Substitutions in an antibody Fv directed at the flagellar export chaperone FliS

The target is FliS from Hyphomicrobiales, possibly a single domain of it: MFYEQARRSYENQETNFVEQTEDQHEIVRLILKELRKHLTIIVSDREIELSEQARHYSKAFTALHLLLSSIDTEKGGEISENLVTLYLYIQQQLIDGRTREEFTGDKNIVNIVADLLEAWENIR

The starting antibody Fv is: VH: QVQLVQSGAEVKKPGASVKVSCKASGYLILLFAANWVRQAPGQGLEWMGEITYKRGNTYYDEKFQGRVTMTRDTSISTAYMELSRLRSDDTAVYYCARSFKRIKVGMQYWGQGTTVTVSS VL: DIQMTQSPSFLSASVGDRVTITCRASQSISSNLAWYQQKPEKAPKRLIYKASTLQSGVPSRFSGSGSGTEFTLTISSLQPEDFATYYCQQDDSYPFTFGQGTKLEIK

Backbone model:
Amino acid sequence: MFYEQARRSYENQETNFVEQTEDQHEIVRLILKELRKHLTIIVSDREIELSEQARHYSKAFTALHLLLSSIDTEKGGEISENLVTLYLYIQQQLIDGRTREEFTGDKNIVNIVADLLEAWENIR
Amino acid sequence: QVQLVQSGAEVKKPGASVKVSCKASGYLILLFAANWVRQAPGQGLEWMGEITYKRGNTYYDEKFQGRVTMTRDTSISTAYMELSRLRSDDTAVYYCARSFKRIKVGMQYWGQGTTVTVSS
Amino acid sequence: DIQMTQSPSFLSASVGDRVTITCRASQSISSNLAWYQQKPEKAPKRLIYKASTLQSGVPSRFSGSGSGTEFTLTISSLQPEDFATYYCQQDDSYPFTFGQGTKLEIK
């Protein structure tokens, strides 16, 4: 449901993106919360079914794709460059750390998203 | 203007202290740490220490332990480095540089540097 | 403390040359190494991070490679604006030590 709401927002790309700043802030916040949720499960020591593991990775990759797709690097300057750096880092950790048994990448990716969420909420 | 801006040059006598400020952009400041790096005339870069903006956690190079104090004020996105009991060999340009707190990608943004001269 | 040793300390080269600078860590730092360029009276500028990732806006003639203890910075075709001092830095573990620098001069 959450990603479907975000997907509908991006499907309306021809609509006036400029006039949606408040909605965009909330959508990013919701996507970051979803990313944190799935990353928390991925980095945990908890044994889960392979199909559930795959779902969490799929949701995390989808969230990162949406976050990366929302960035205008030509207009965003320092903020956009920093966000791209963080999102690409998390994405690479998911790619490199994925195994059938446990996540072997940097478990601090959860804390990165938690810090980003806190910083994002202070921007309003 | 979004950049790291440091306080102006200082001239100090041996035994005094100096406090250098470094103002950064405010956006997403909680993701970052401030690093302090100095460079004596004709010498290389020397890392002094780090402070995180969110919690104010510090790590100092052992060379400066006991003489350096790093602080920050997140409300104005400003980091501070204070060096006490100055000696003539503390004469250097002092840089602040910003790194991500949690990822190891070096320091992308640097201040313009602050010249500190310690002379009798 | 992890010691970072650069070689050479001085390098004299002509425009168009291929230049290689090496950096050796006293213990493994994985790929946690950055390269900086510093021109006289200027702050350092990050060129490369994570050993091989080129900073946005840095010309593609710059490249980095290596992992573990041995790393290289390569300039494939030296340009007049590349005359500077180059530093490596590890950020694997505290303290985040720099190499001693390599001064690149024009012949």

The site is largely helical, with hydrophobic residues such as Leu86, Ile112 and Leu116 alongside the acidic Glu78, Glu81, Asp115 and Glu118. Binder residues are marked HC (heavy chain) or LC (light chain), unmarked residues belong to the target, and numbering is sequential along each chain. All structures are modelled, and the binding outcomes are predictions drawn from them rather than measurements. Each trial is compared with the reference, the best design so far.

If you try HC Phe100→Ser in CDR-H3, what outcome for binding would you anticipate?

Prediction: A large decline. The phenylalanine ring rests against Asn82, Thr85 and Leu86, and small, polar serine probably cannot cover that surface. The variant has no reliable modelled pose, so its contacts are unknown.

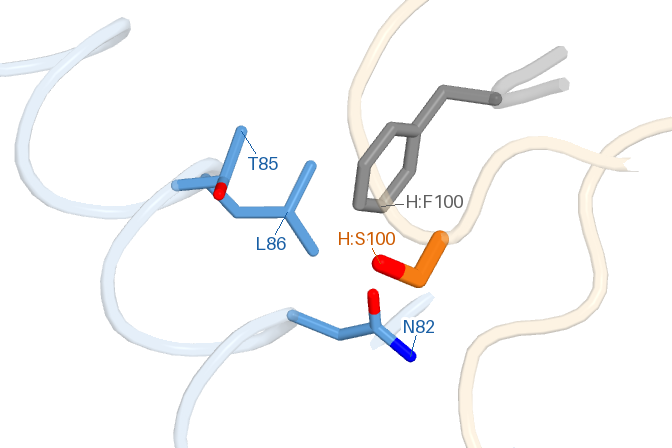
HC Phe100→Ser laid onto the earlier design's pose, with the old side chain gray, the new one orange, and target Asn82, Thr85 and Leu86 blue. In every panel, a dashed line is a polar contact in that particular model; the text follows the consensus of the predictions, so the two can differ.

How would you characterise the impact of HC Phe100→Asn on the bound state?

Prediction: The bound state is destabilised. Asparagine is larger than serine, but its polar amide seems a poor replacement for a ring lying against Leu86. Again the complex cannot be modelled with confidence.

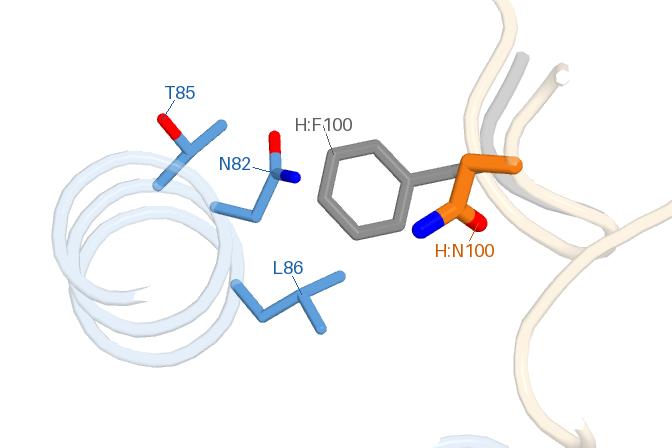
HC Phe100→Asn with target Asn82, Thr85 and Leu86.

What does HC Arg55→Glu in CDR-H2 do to the interaction with the target?

Prediction: It tightens the interaction, and this variant becomes the reference. The arginine has no lasting contact with FliS, while the glutamate lies near Asp115. Like charges normally repel, so the contacts do not explain the gain.

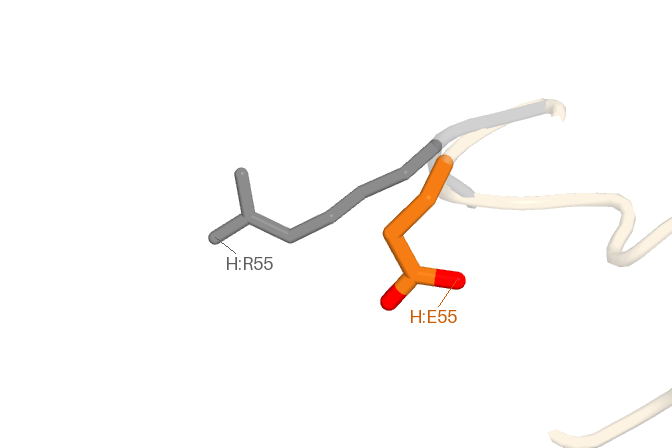
HC Arg55→Glu, with no target residue close enough to be drawn.

Is binding diminished in the variant combining HC Phe100→Thr and HC Lys101→Asn?

Prediction: Yes, greatly. These CDR-H3 substitutions remove the ring that covers Leu86 and the positive charge that pairs with Asp115. No dependable pose emerges, and either loss could be responsible.

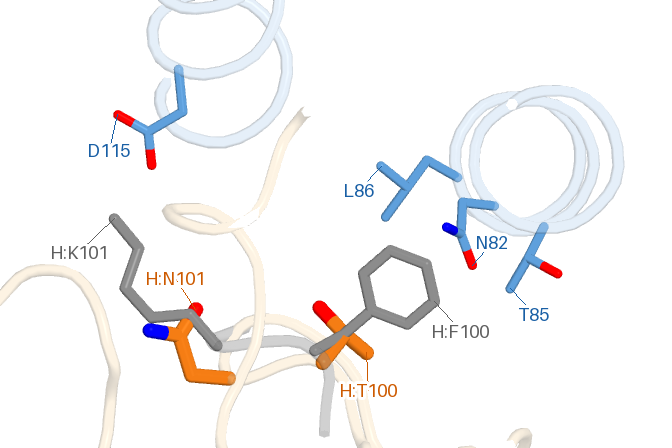
HC Phe100→Thr and HC Lys101→Asn with target Asn82, Thr85, Leu86 and Asp115.

Would HC Phe100→Tyr be considered an affinity-maturing change?

Prediction: No, it erodes affinity severely. Tyrosine keeps the ring and adds only a hydroxyl, so aromatic character alone is not enough. The patch around Thr85 and Leu86 may lack room or a hydrogen-bond partner for that group, though the pose is too uncertain to tell.

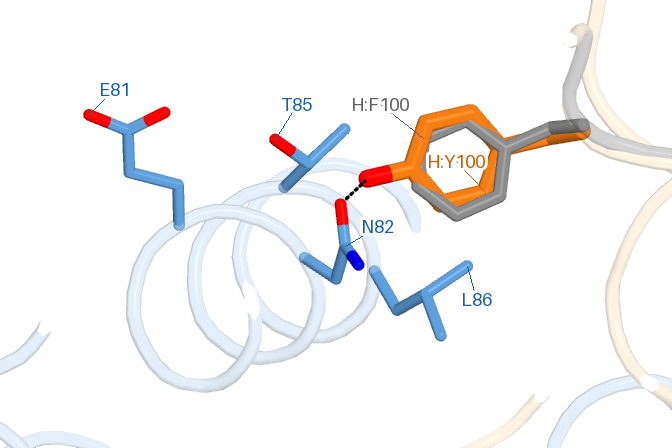
HC Phe100→Tyr with target Glu81, Asn82, Thr85 and Leu86.

If you try HC Phe100→His together with HC Ile103→Arg, what would you anticipate?

Prediction: A steep decline. In the reference, both CDR-H3 residues touch Leu86, and HC Ile103 also meets Tyr89. A polar ring and a charged side chain plausibly suit this greasy surface poorly, but their effects cannot be separated and the binding geometry is unresolved.

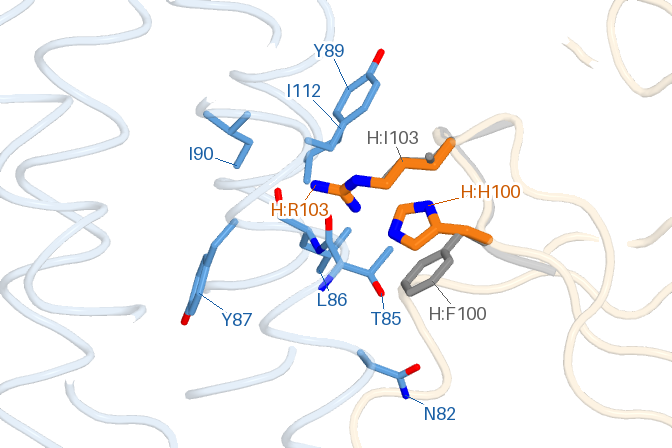
HC Phe100→His and HC Ile103→Arg laid onto the earlier design's pose, with target residues including Asn82, Thr85, Leu86, Tyr89 and Ile112.

How do HC Ala33→Thr in CDR-H1 and LC Phe96→Tyr in CDR-L3 together affect the bound state?

Prediction: It is stabilised, and both substitutions join the reference. Neither position steadily touches FliS before or after, so direct contacts offer no explanation. The added hydroxyls might help support the binder's own loops.

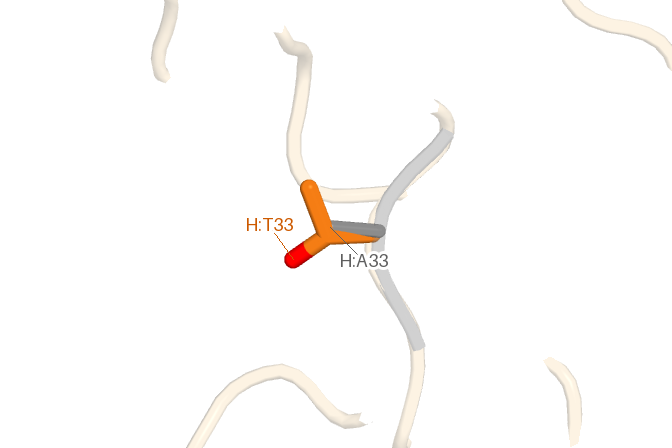
HC Ala33→Thr, with no target residue near enough to be shown.

What does HC Tyr27→Ala in CDR-H1 do to the interaction?

Prediction: It tightens the interaction and is carried forward. The tyrosine lies against Ile79 and Ile123 and has a backbone hydrogen bond with Glu78, whereas alanine keeps only the Ile79 contact. Lost contacts do not account for a gain, though a smaller residue may let the loop settle more comfortably.

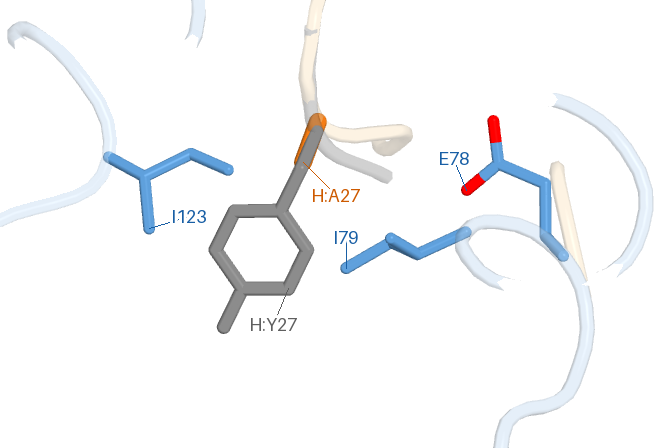
HC Tyr27→Ala with target Glu78, Ile79 and Ile123.

Is binding diminished when HC Phe32→His is paired with HC Arg98→Ala?

Prediction: Yes, sharply. In CDR-H1, histidine only grazes Asn82, where phenylalanine sits snugly. At the base of CDR-H3, alanine gives up the salt bridge to Glu78. New contacts elsewhere, including a hydrogen bond from HC Tyr109 to Asn82, apparently fail to compensate.

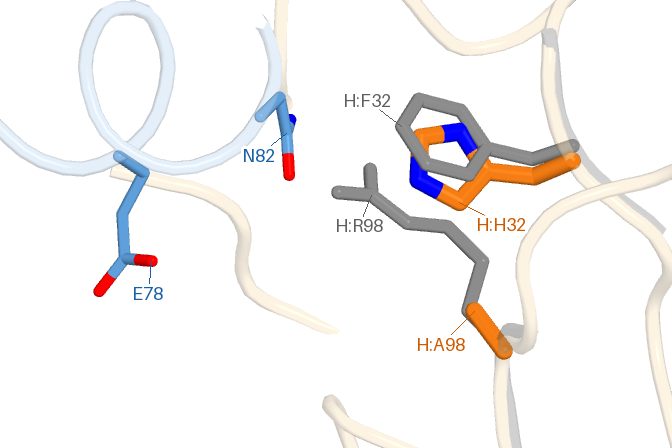
HC Phe32→His and HC Arg98→Ala with target Glu78 and Asn82.

Would HC Leu30→Thr in CDR-H1 count as affinity-maturing?

Prediction: No, affinity stays about flat, and the reference keeps leucine. Leucine leans on Glu118 and Ala119, while the shorter threonine just brushes Ala119. HC Lys54 loses its salt bridge to Asp115 and HC Arg102 gains a backbone hydrogen bond with Asn108, so the changes may roughly cancel.

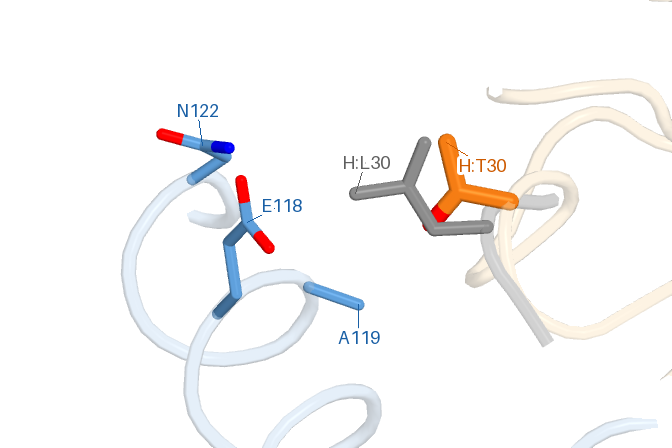
HC Leu30→Thr with target Glu118, Ala119 and Asn122.

What outcome would you anticipate from HC Gln108→Lys in CDR-H3?

Prediction: A decline. Glutamine's hydrogen bond to Glu81 becomes a salt bridge, which looks attractive on paper. One possibility is that stripping water from the charged lysine costs more than the ion pair returns.

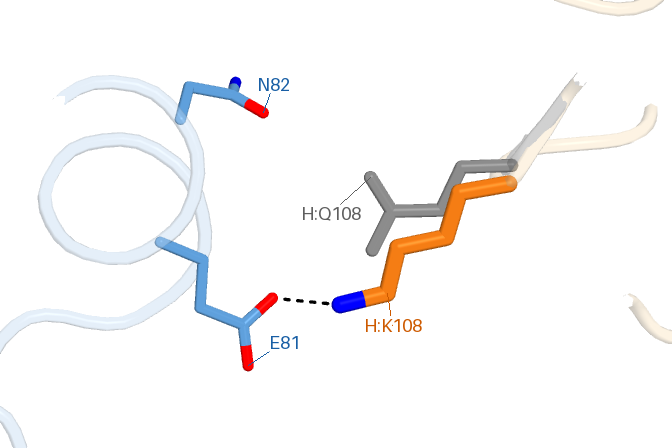
HC Gln108→Lys with target Glu81 and Asn82.

How would you characterise the impact of HC Phe32→Ser with HC Lys101→Thr?

Prediction: The bound state is strongly destabilised. Serine loses the ring's contact with Asn82, and threonine cannot replace lysine's salt bridge to Asp115. HC Leu28 and HC Leu30 also let go of Ala119, and the latter of Glu118, suggesting that the disturbance spreads along CDR-H1.

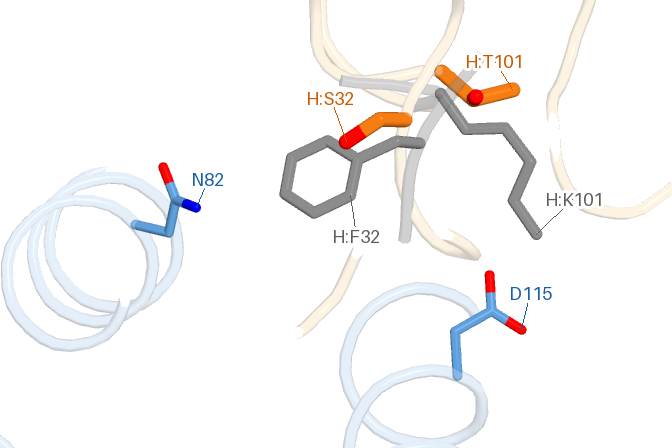
HC Phe32→Ser and HC Lys101→Thr with target Asn82 and Asp115.

What do HC Arg102→Tyr and HC Tyr109→Asn, both in CDR-H3, do to the interaction?

Prediction: They tighten it, and the pair enters the reference. HC Tyr102 gives up arginine's salt bridge to Asp115, but stays against Asn111 and Ile112 and also reaches Asn108. HC Asn109 replaces packing against Glu78 with a hydrogen bond. HC Leu31 and HC Ile103 now meet Ile112 too, and HC Ala27 meets Ile123. This wider hydrophobic contact may outweigh losses at Glu81, Asn82 and Ala119, though neither substitution can be credited alone.

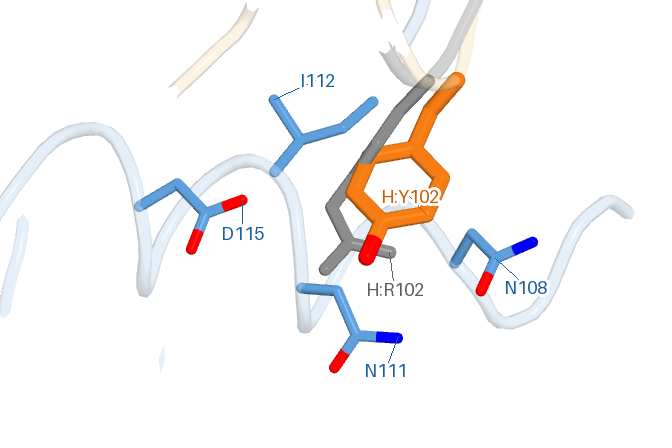
HC Arg102→Tyr with target Asn108, Asn111, Ile112 and Asp115.

Is binding diminished in the variant with HC Arg98→His and HC Lys101→His?

Prediction: Yes, heavily. The salt bridges to Glu78 and Asp115 disappear, and neither histidine holds a steady contact. Shorter and mostly uncharged at neutral pH, histidine probably lacks the reach and charge these acids favor. A new hydrogen bond from HC Tyr102 to Asp115 does not appear to make up the difference.

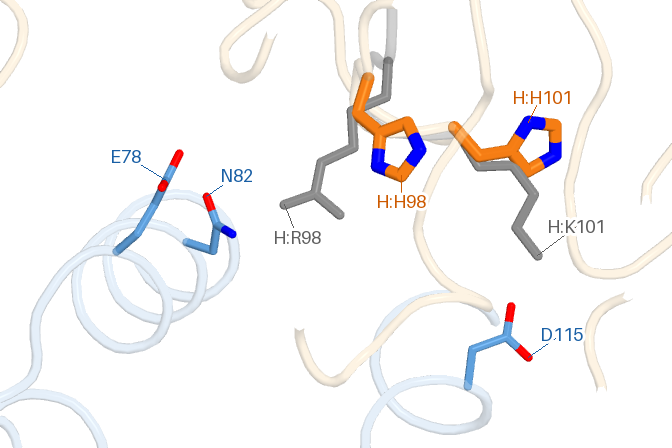
HC Arg98→His and HC Lys101→His with target Glu78, Asn82 and Asp115.

Would HC Phe32→Leu be an affinity-maturing change?

Prediction: No, it erodes affinity. In this reference the ring only skims Asn82, yet with leucine that touch goes, as does the hydrogen bond from HC Gln108 to Asn82. The ring may therefore help position neighboring binder residues.

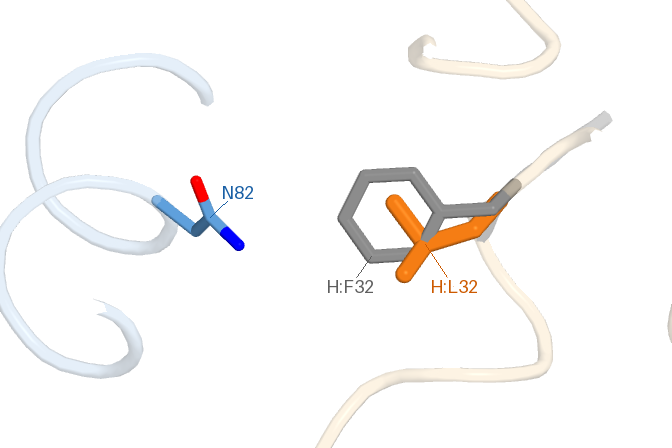
HC Phe32→Leu with target Asn82.

If you try HC Phe100→Gln alongside LC Ser56→Glu in CDR-L2, what would you anticipate?

Prediction: A large decline. Glutamine makes only glancing contact with Asn82, Thr85 and Leu86, and HC Leu31 and HC Ile103 lose Ile112, although CDR-H1 gains some packing elsewhere. LC Glu56 presses a negative charge against Glu81, which serine hardly reaches. Poorer packing and repulsion could both contribute.

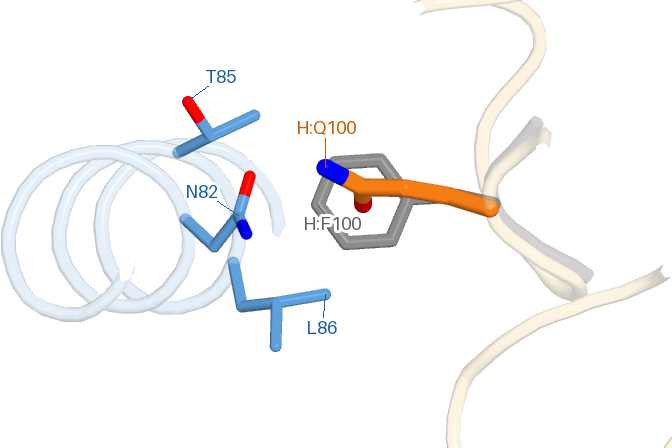
HC Phe100→Gln with target Asn82, Thr85 and Leu86.

The best design of the series carries HC Tyr27→Ala, HC Ala33→Thr, HC Arg55→Glu, HC Arg102→Tyr, HC Tyr109→Asn and LC Phe96→Tyr. Its interface is modelled with confidence, and it is predicted to bind far better than the start.

Its sequence is: VH: QVQLVQSGAEVKKPGASVKVSCKASGALILLFTANWVRQAPGQGLEWMGEITYKEGNTYYDEKFQGRVTMTRDTSISTAYMELSRLRSDDTAVYYCARSFKYIKVGMQNWGQGTTVTVSS VL: DIQMTQSPSFLSASVGDRVTITCRASQSISSNLAWYQQKPEKAPKRLIYKASTLQSGVPSRFSGSGSGTEFTLTISSLQPEDFATYYCQQDDSYPYTFGQGTKLEIK

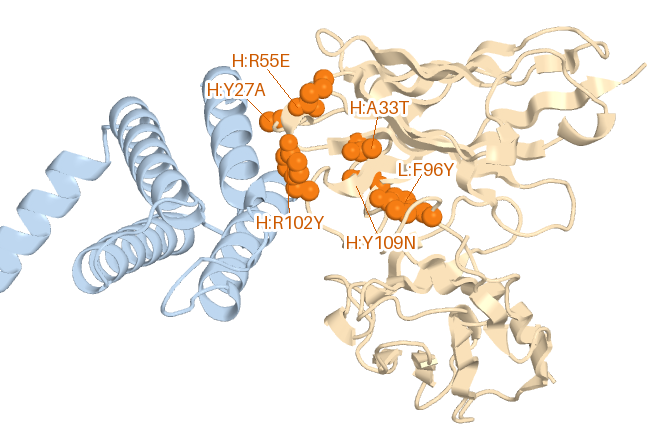
The whole final complex, with the target pale blue, the binder pale orange, and side chains that differ from the start as orange spheres.

What does FliS want from a binder? The predictions favor hydrophobic packing flanked by well-placed positive charges. Phenylalanine at HC 100 covers Asn82, Thr85 and Leu86 and outperforms every replacement tried, while HC Leu31 and HC Ile103 pack against Leu86 and Ile112. Long, basic side chains at HC 98 and HC 101 reach Glu78 and Asp115, though the evidence for keeping them comes from paired substitutions. HC Lys54, never varied, pairs with Asp115 and Glu118.

The predictions also favor phenylalanine at HC 32, alanine over tyrosine at HC 27, neutral glutamine at HC 108, and HC Tyr102 together with HC Asn109. HC Glu55 and the pairing of HC Thr33 with LC Tyr96 are preferred for reasons the contacts leave open, and HC 30 tolerates threonine. The models argue against polar groups at HC 100, even tyrosine's hydroxyl, against shrinking HC 32, and against assuming that another positive charge will help simply because the site is acidic.